Side-chain changes at a nanobody interface with a DUF503 protein

The starting design was a nanobody of 115 residues, modelled against a DUF503 domain-containing protein from Anaerobium acetethylicum. Both chains are numbered sequentially, without an antibody numbering scheme.

Starting nanobody: QVQLQESGGGLVQPGGSLRLSCAASGSISSFKMMGWYRQPPGKQREWVATILRSGSIHYADSVKGRFAISRDNAKNTVYLQMNDLKPEDTAVYYCNAHRRFRLSWGQGTQVTVSS

Target: MVTGTAKITMYAPWVHSLKEKRMIVKSVCAKVRNKFNVSISEVEEQDTHQSIVLGLACVTGDAAFADRVIDHVLNFIEEITEAEIVDVKRELL

All structures were predicted, and each effect on binding came from computation rather than experiment.

The nanobody covered the target's Y11, P13 and W14 and an acidic stretch running from a helix through a loop into a strand. Binder M33, W47, T50, L52 and H58 gathered around target W14, while binder Y37 hydrogen-bonded to target Y11. In CDR1, K32 bonded to the backbone of target E78, T81 and A83, and CDR3 lay along the strand from target E84 to V88. Each step altered the best design so far, called the template.

The first step, R100P+F101L, changed CDR3. R100 had bonded to target N75, E78 and, through its backbone, E84, while F101 rested on target D87 and V88. The pair was predicted to make the binder less potent, and the template was kept. No reliable pose emerged. Proline lacks both arginine's charge and a backbone NH, a plausible cost here.

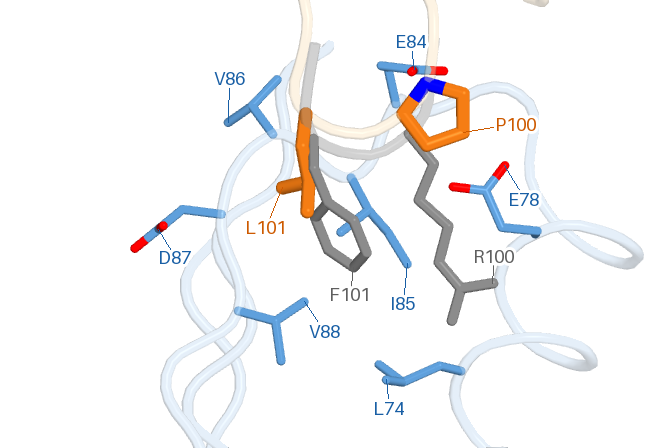
R100P+F101L near target E78 and E84 to V88, with old side chains gray, new ones orange and target residues blue. These views use one predicted model apiece and draw its polar contacts as dashes; the text follows the consensus of the predictions, so the two can differ.

H58K+F101L combined the same leucine with a change in CDR2, where H58 lay against target W14. Binding was judged better in the model, and this variant became the template. K58 kept the W14 contact and formed a salt bridge with target E82, L101 made a backbone-to-backbone hydrogen bond with target I85, and binder K32 gained salt bridges to target E78 and E84. Either change could have been responsible, but leucine's acceptance here pointed to proline as the earlier problem.

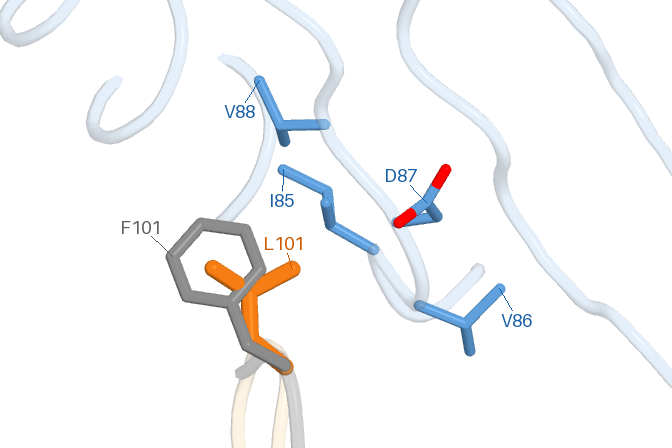
F101L beside target I85, V86, D87 and V88.

L103E altered a CDR3 residue with no lasting target contact. Predicted binding moved upward, and the change was carried forward. E103 also stayed clear of the target, while binder K32 lost its salt bridge to target E84 and H98 its contact there. The contacts did not explain the gain.

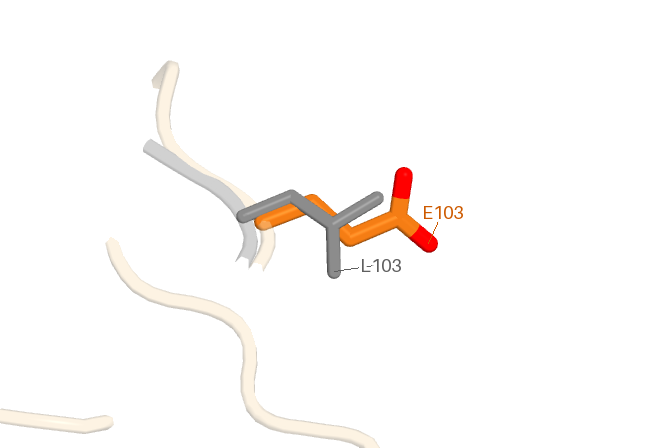
L103E, with no target residue near enough to be drawn.

K58E reversed the charge of the lysine that touched target W14 and paired with E82. This was predicted to make the binder much less potent, with no dependable pose, and was discarded. Repulsion from target E82 probably replaced the former attraction.

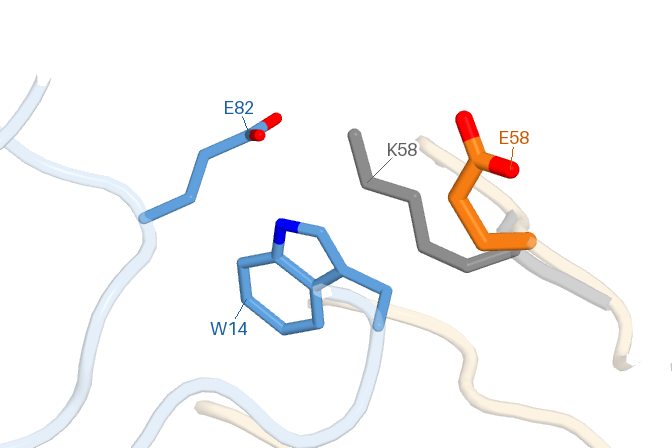
K58E, laid onto the earlier pose, beside target W14 and E82.

In S54D+S56A+L101T, S54 of CDR2 had grazed target E82, S56 had hydrogen-bonded to it, and L101 had lain along target I85 to V88. Computed binding was far worse, and the template stood. D54 brought a like charge near E82, A56 could not keep the hydrogen bond, and T101 lost the backbone bond to I85. Any of these could have contributed.

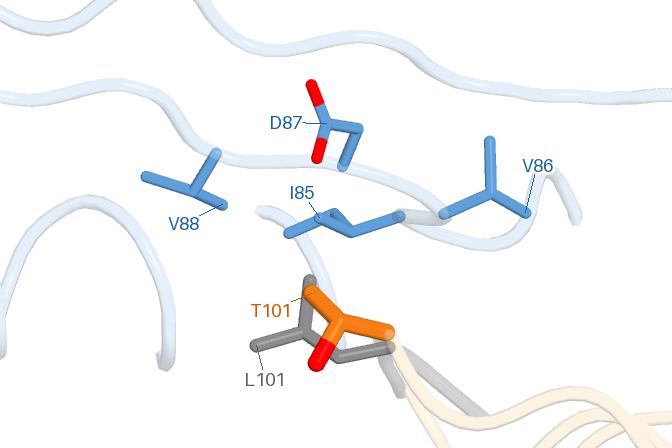
L101T beside target I85 to V88.

L52V+R99N+L101Q replaced the CDR2 leucine resting on target W14 and E82, a CDR3 arginine that only brushed target E84 and I85, and the leucine on the strand. Predicted binding moved sharply downward, and none was retained. No trustworthy pose was found, though a shorter side chain at 52 and a polar one at 101 may both have weakened packing.

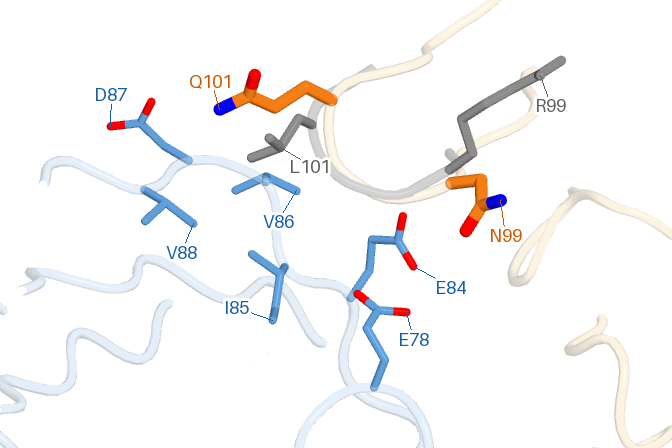
R99N+L101Q near target E78 and E84 to V88.

L52I+S54Y+R100H again changed two neighbours of target E82, along with R100, which in this template bonded to target L74, N75 and E84 and touched I85. The variant was expected to be much less potent and was set aside. I52 preserved leucine's contacts and Y54 made no stable ones. H100 kept only the backbone bond to E84, and binder L101 lost its bond to I85. Histidine was probably too short to reach the target helix, although its effect was not isolated.

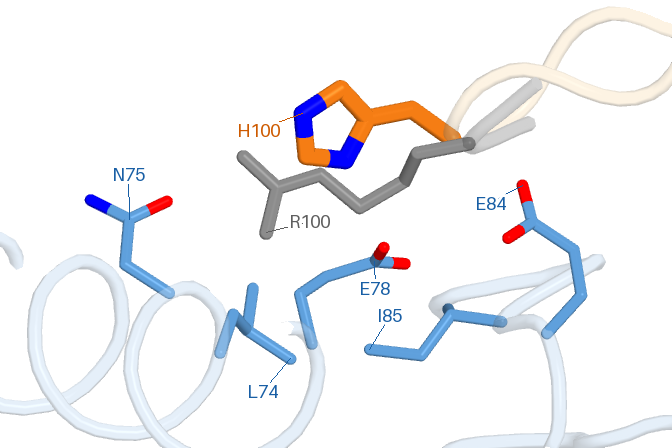
R100H near target L74, N75, E78, E84 and I85.

K32T+S56K exchanged the lysine that held the backbone of target E78, T81 and A83, and the serine bonded to target E82. Modelled binding was judged far worse, leaving the template unchanged. K56 gained a salt bridge to E82, but T32 reached only target E84, and the bond from binder L101 to I85 disappeared. Losing the lysine's network at 32 seemed the likelier cause, since its long side chain and ammonium group suit a cluster of backbone carbonyls.

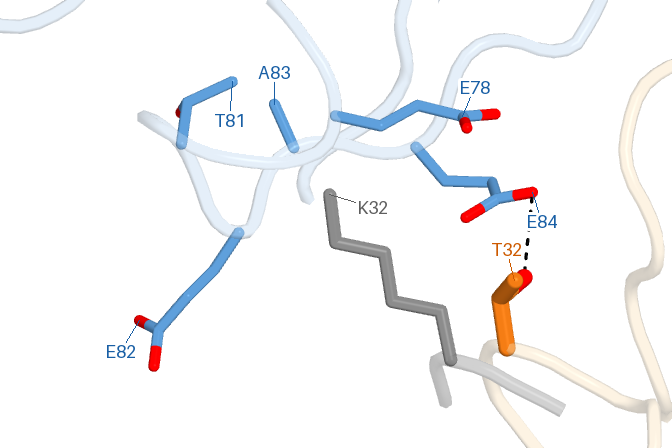
K32T near target E78 and T81 to E84.

T50K+L52I+K58F changed three residues around target W14. T50 had lightly touched it and P13, while L52 and K58 also met E82. Binding moved far downward in the prediction, no pose was reliable, and the variant was dropped. Phenylalanine could not form the E82 salt bridge, and lysine at 50 may have crowded a nonpolar site.

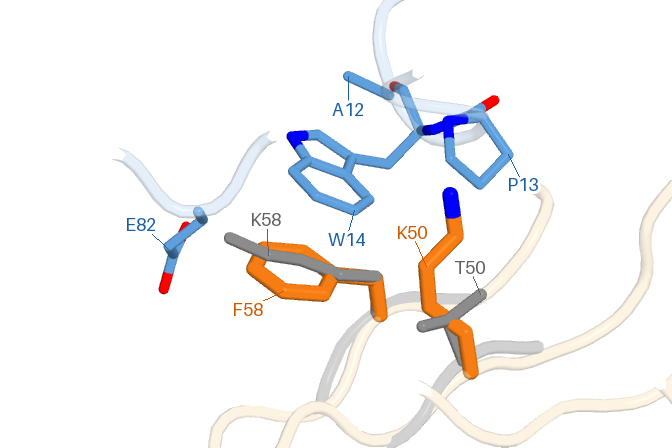
T50K+K58F, laid onto the earlier pose, near target P13, W14 and E82.

L52Y+R99Y+L101M revisited the leucine on target W14, the arginine skirting target E84 and I85, and the leucine along the strand. It was predicted to leave the binder much less potent and was not adopted. The tyrosines may have been too bulky, but without a credible pose the changes could not be told apart.

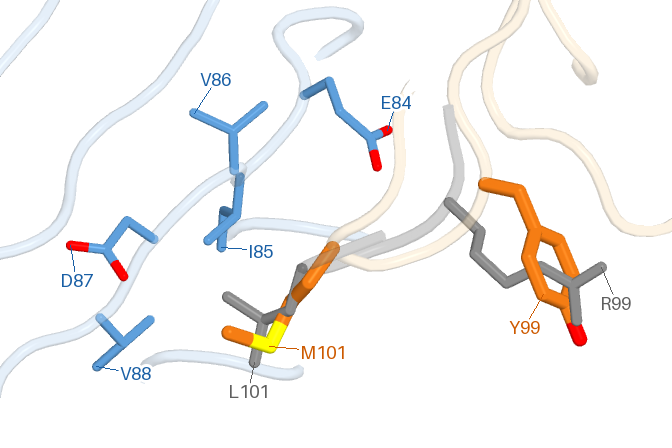
R99Y+L101M near target E84 to V88.

K32Y+L101Y placed aromatic rings at the lysine bonded to the target loop and the leucine bonded to target I85. Computed binding was far worse, with no settled pose, and the template remained. Like threonine, tyrosine at 32 presumably could not reproduce lysine's charged, multiple bonding.

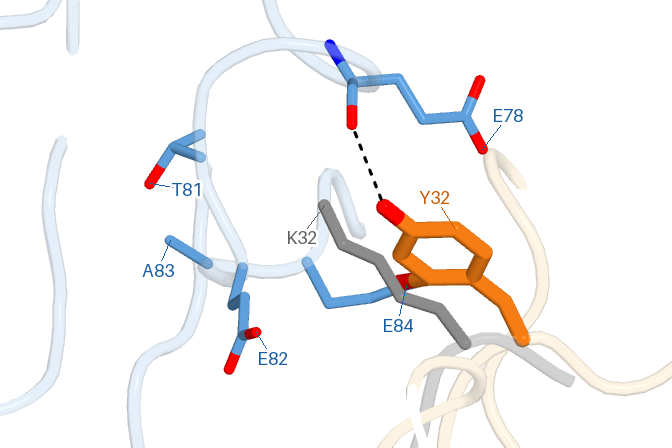
K32Y near target E78 and T81 to E84.

M33F changed the CDR1 methionine lying on target P13, W14 and E84. Predicted binding moved neither up nor down appreciably, so the template was kept. The ring additionally reached target Y11, binder K32 regained its salt bridge to E84, and binder T50 settled against W14. Binder S56 lost its hydrogen bond to E82, which may have offset these gains.

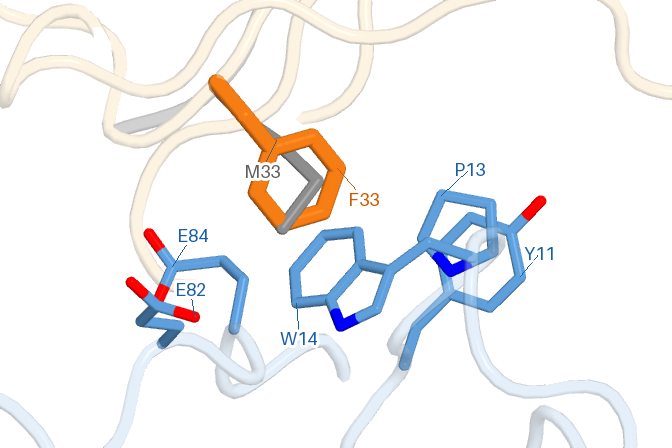
M33F among target Y11, P13, W14, E82 and E84.

M33F+S56K+R102E repeated that change, together with changes to the serine bonded to target E82 and a CDR3 arginine without steady contacts. The combination was predicted to make the binder more potent and became the template. F33 brought the same added contacts, K56 formed a salt bridge with E82, and E102 stayed off the target. Since M33F alone had been neutral, the new salt bridge was a plausible source of the gain, though R102E or the combination may have mattered.

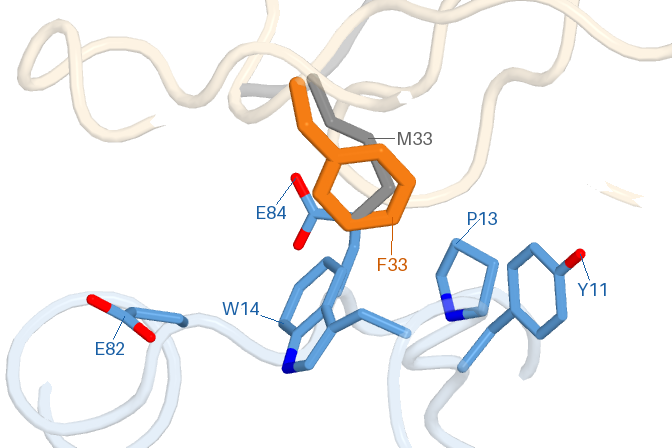
M33F near target Y11, P13, W14, E82 and E84.

L101I made an isomeric swap at the leucine that bonded to target I85 and lay against I85, V86 and D87. Modelled binding was judged far worse, no convincing pose remained, and leucine was retained. Hydrophobicity alone therefore seemed insufficient. Branching next to the backbone, which threonine shares, may have hindered the fit against the strand.

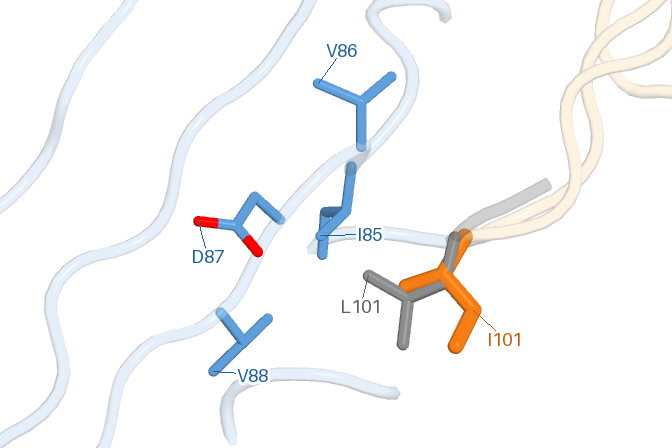
L101I beside target I85 to V88.

F33M+L52P+K56S removed the ring on target Y11, P13 and W14, the leucine on W14 and E82, and a lysine paired with E82. Predicted binding fell steeply, without a dependable pose, and the template stood. Methionine and serine had served in earlier templates, so suspicion fell on proline, which could have distorted CDR2.

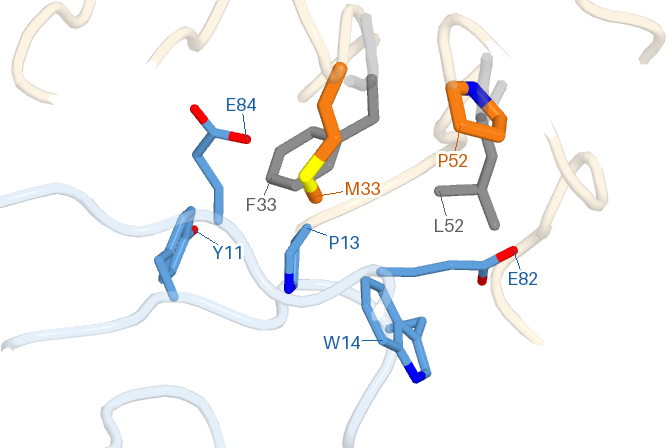
F33M+L52P near target Y11, P13, W14 and E82.

F33M+L52F+L101F changed the same two neighbours of target W14 and the leucine bonded to target I85. The variant was expected to be much less potent and was discarded. F52 kept leucine's contacts, but binder M33 and T50 no longer packed against W14, and F101 touched target D87 and V88 without the backbone bond. The larger ring at 52 may have displaced its neighbours while the hold on the strand loosened.

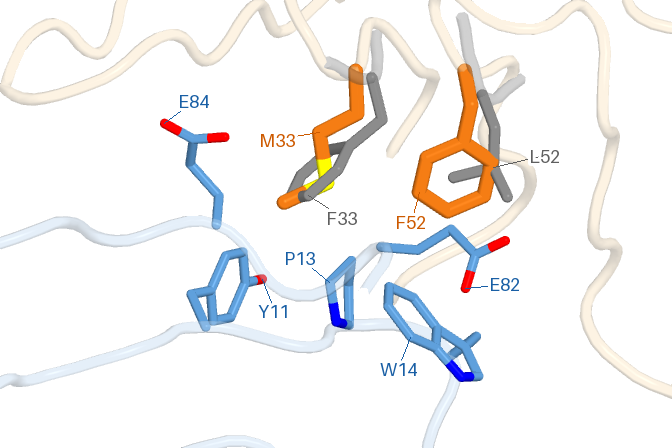
F33M+L52F among target Y11, P13, W14 and E82.

K56S+K58F+H98R replaced both lysines paired with target E82 and the CDR3 histidine resting on target Y11 and E84. Computed binding was far worse, and the changes were rejected. No pose could be trusted, but CDR2 had lost both charged partners for E82, and arginine may have fitted poorly at 98.

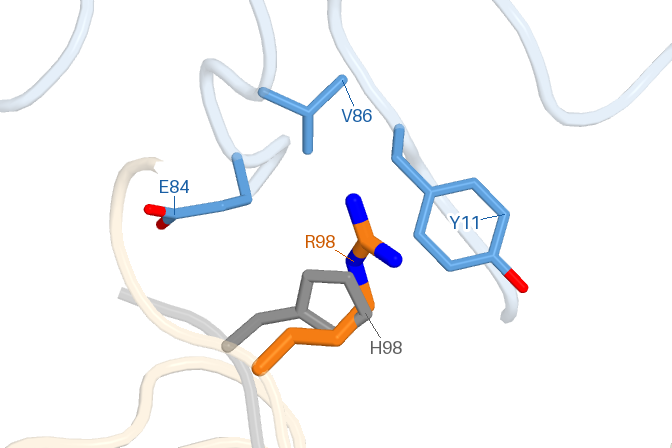
H98R near target Y11, E84 and V86.

F33R put a charge in place of the ring contacting target Y11, P13, W14 and E84. Predicted binding moved far downward, with no reliable pose, and phenylalanine stayed. Despite the nearby E84, this site apparently favored a nonpolar residue, as both methionine and phenylalanine had suited it.

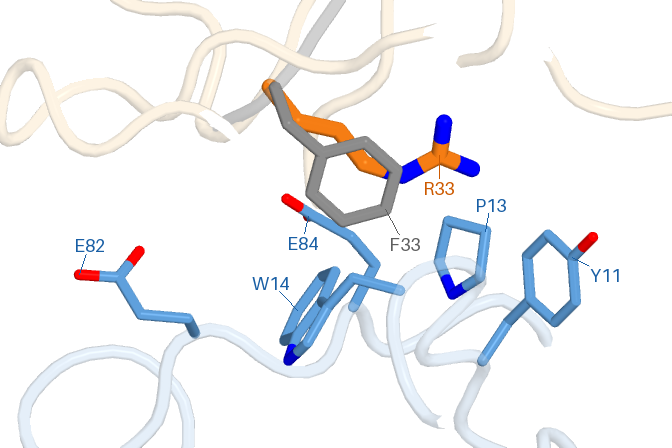
F33R among target Y11, P13, W14, E82 and E84.

F33M+K58L+L101E changed that ring, the lysine on target W14 and E82, and the leucine along target I85 to D87. It was predicted to make the binder much less potent and was not kept. The nanobody took a different pose, with M33 on target D71, L74 and N75, L58 on target V88, and E101 paired with target K35. Losing a salt bridge and placing an acid near target D87 may have disfavored the original arrangement.

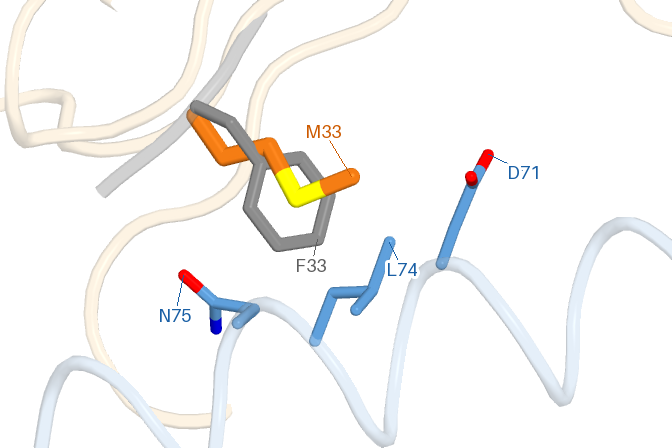
F33M near target D71, L74 and N75, with the old binder laid onto the new pose.

The best design overall carried M33F+S56K+H58K+F101L+R102E+L103E. Its predicted binding was far better than that of the start, and its interface was modelled with moderate confidence.

Final nanobody: QVQLQESGGGLVQPGGSLRLSCAASGSISSFKFMGWYRQPPGKQREWVATILRSGKIKYADSVKGRFAISRDNAKNTVYLQMNDLKPEDTAVYYCNAHRRLEESWGQGTQVTVSS

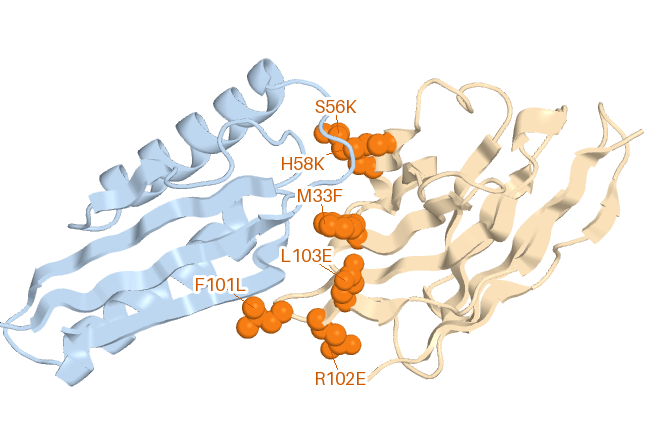
The final complex, with the target pale blue, the binder pale orange and side chains that differ from the start as orange spheres.

The predictions favored a binder that met the target's acidic loop with long, positive side chains: K32 for the backbone of target E78, T81 and A83 and the charges of E78 and E84, and K56 and K58 for E82. Around target Y11, P13 and W14 they favored close packing, with phenylalanine or methionine at binder position 33 and leucine at 52, supported by Y37, W47, T50 and H98. In CDR3 they favored R100, reaching the target helix, and L101, paired with the backbone of target I85. Glutamate was accepted at 102 and 103, away from the interface. The clearest things to avoid, each tested alone, were an acid at 58, arginine at 33 and isoleucine at 101. Replacing K32, L52 or R100 also always accompanied weaker predicted binding, though only in combination with other changes.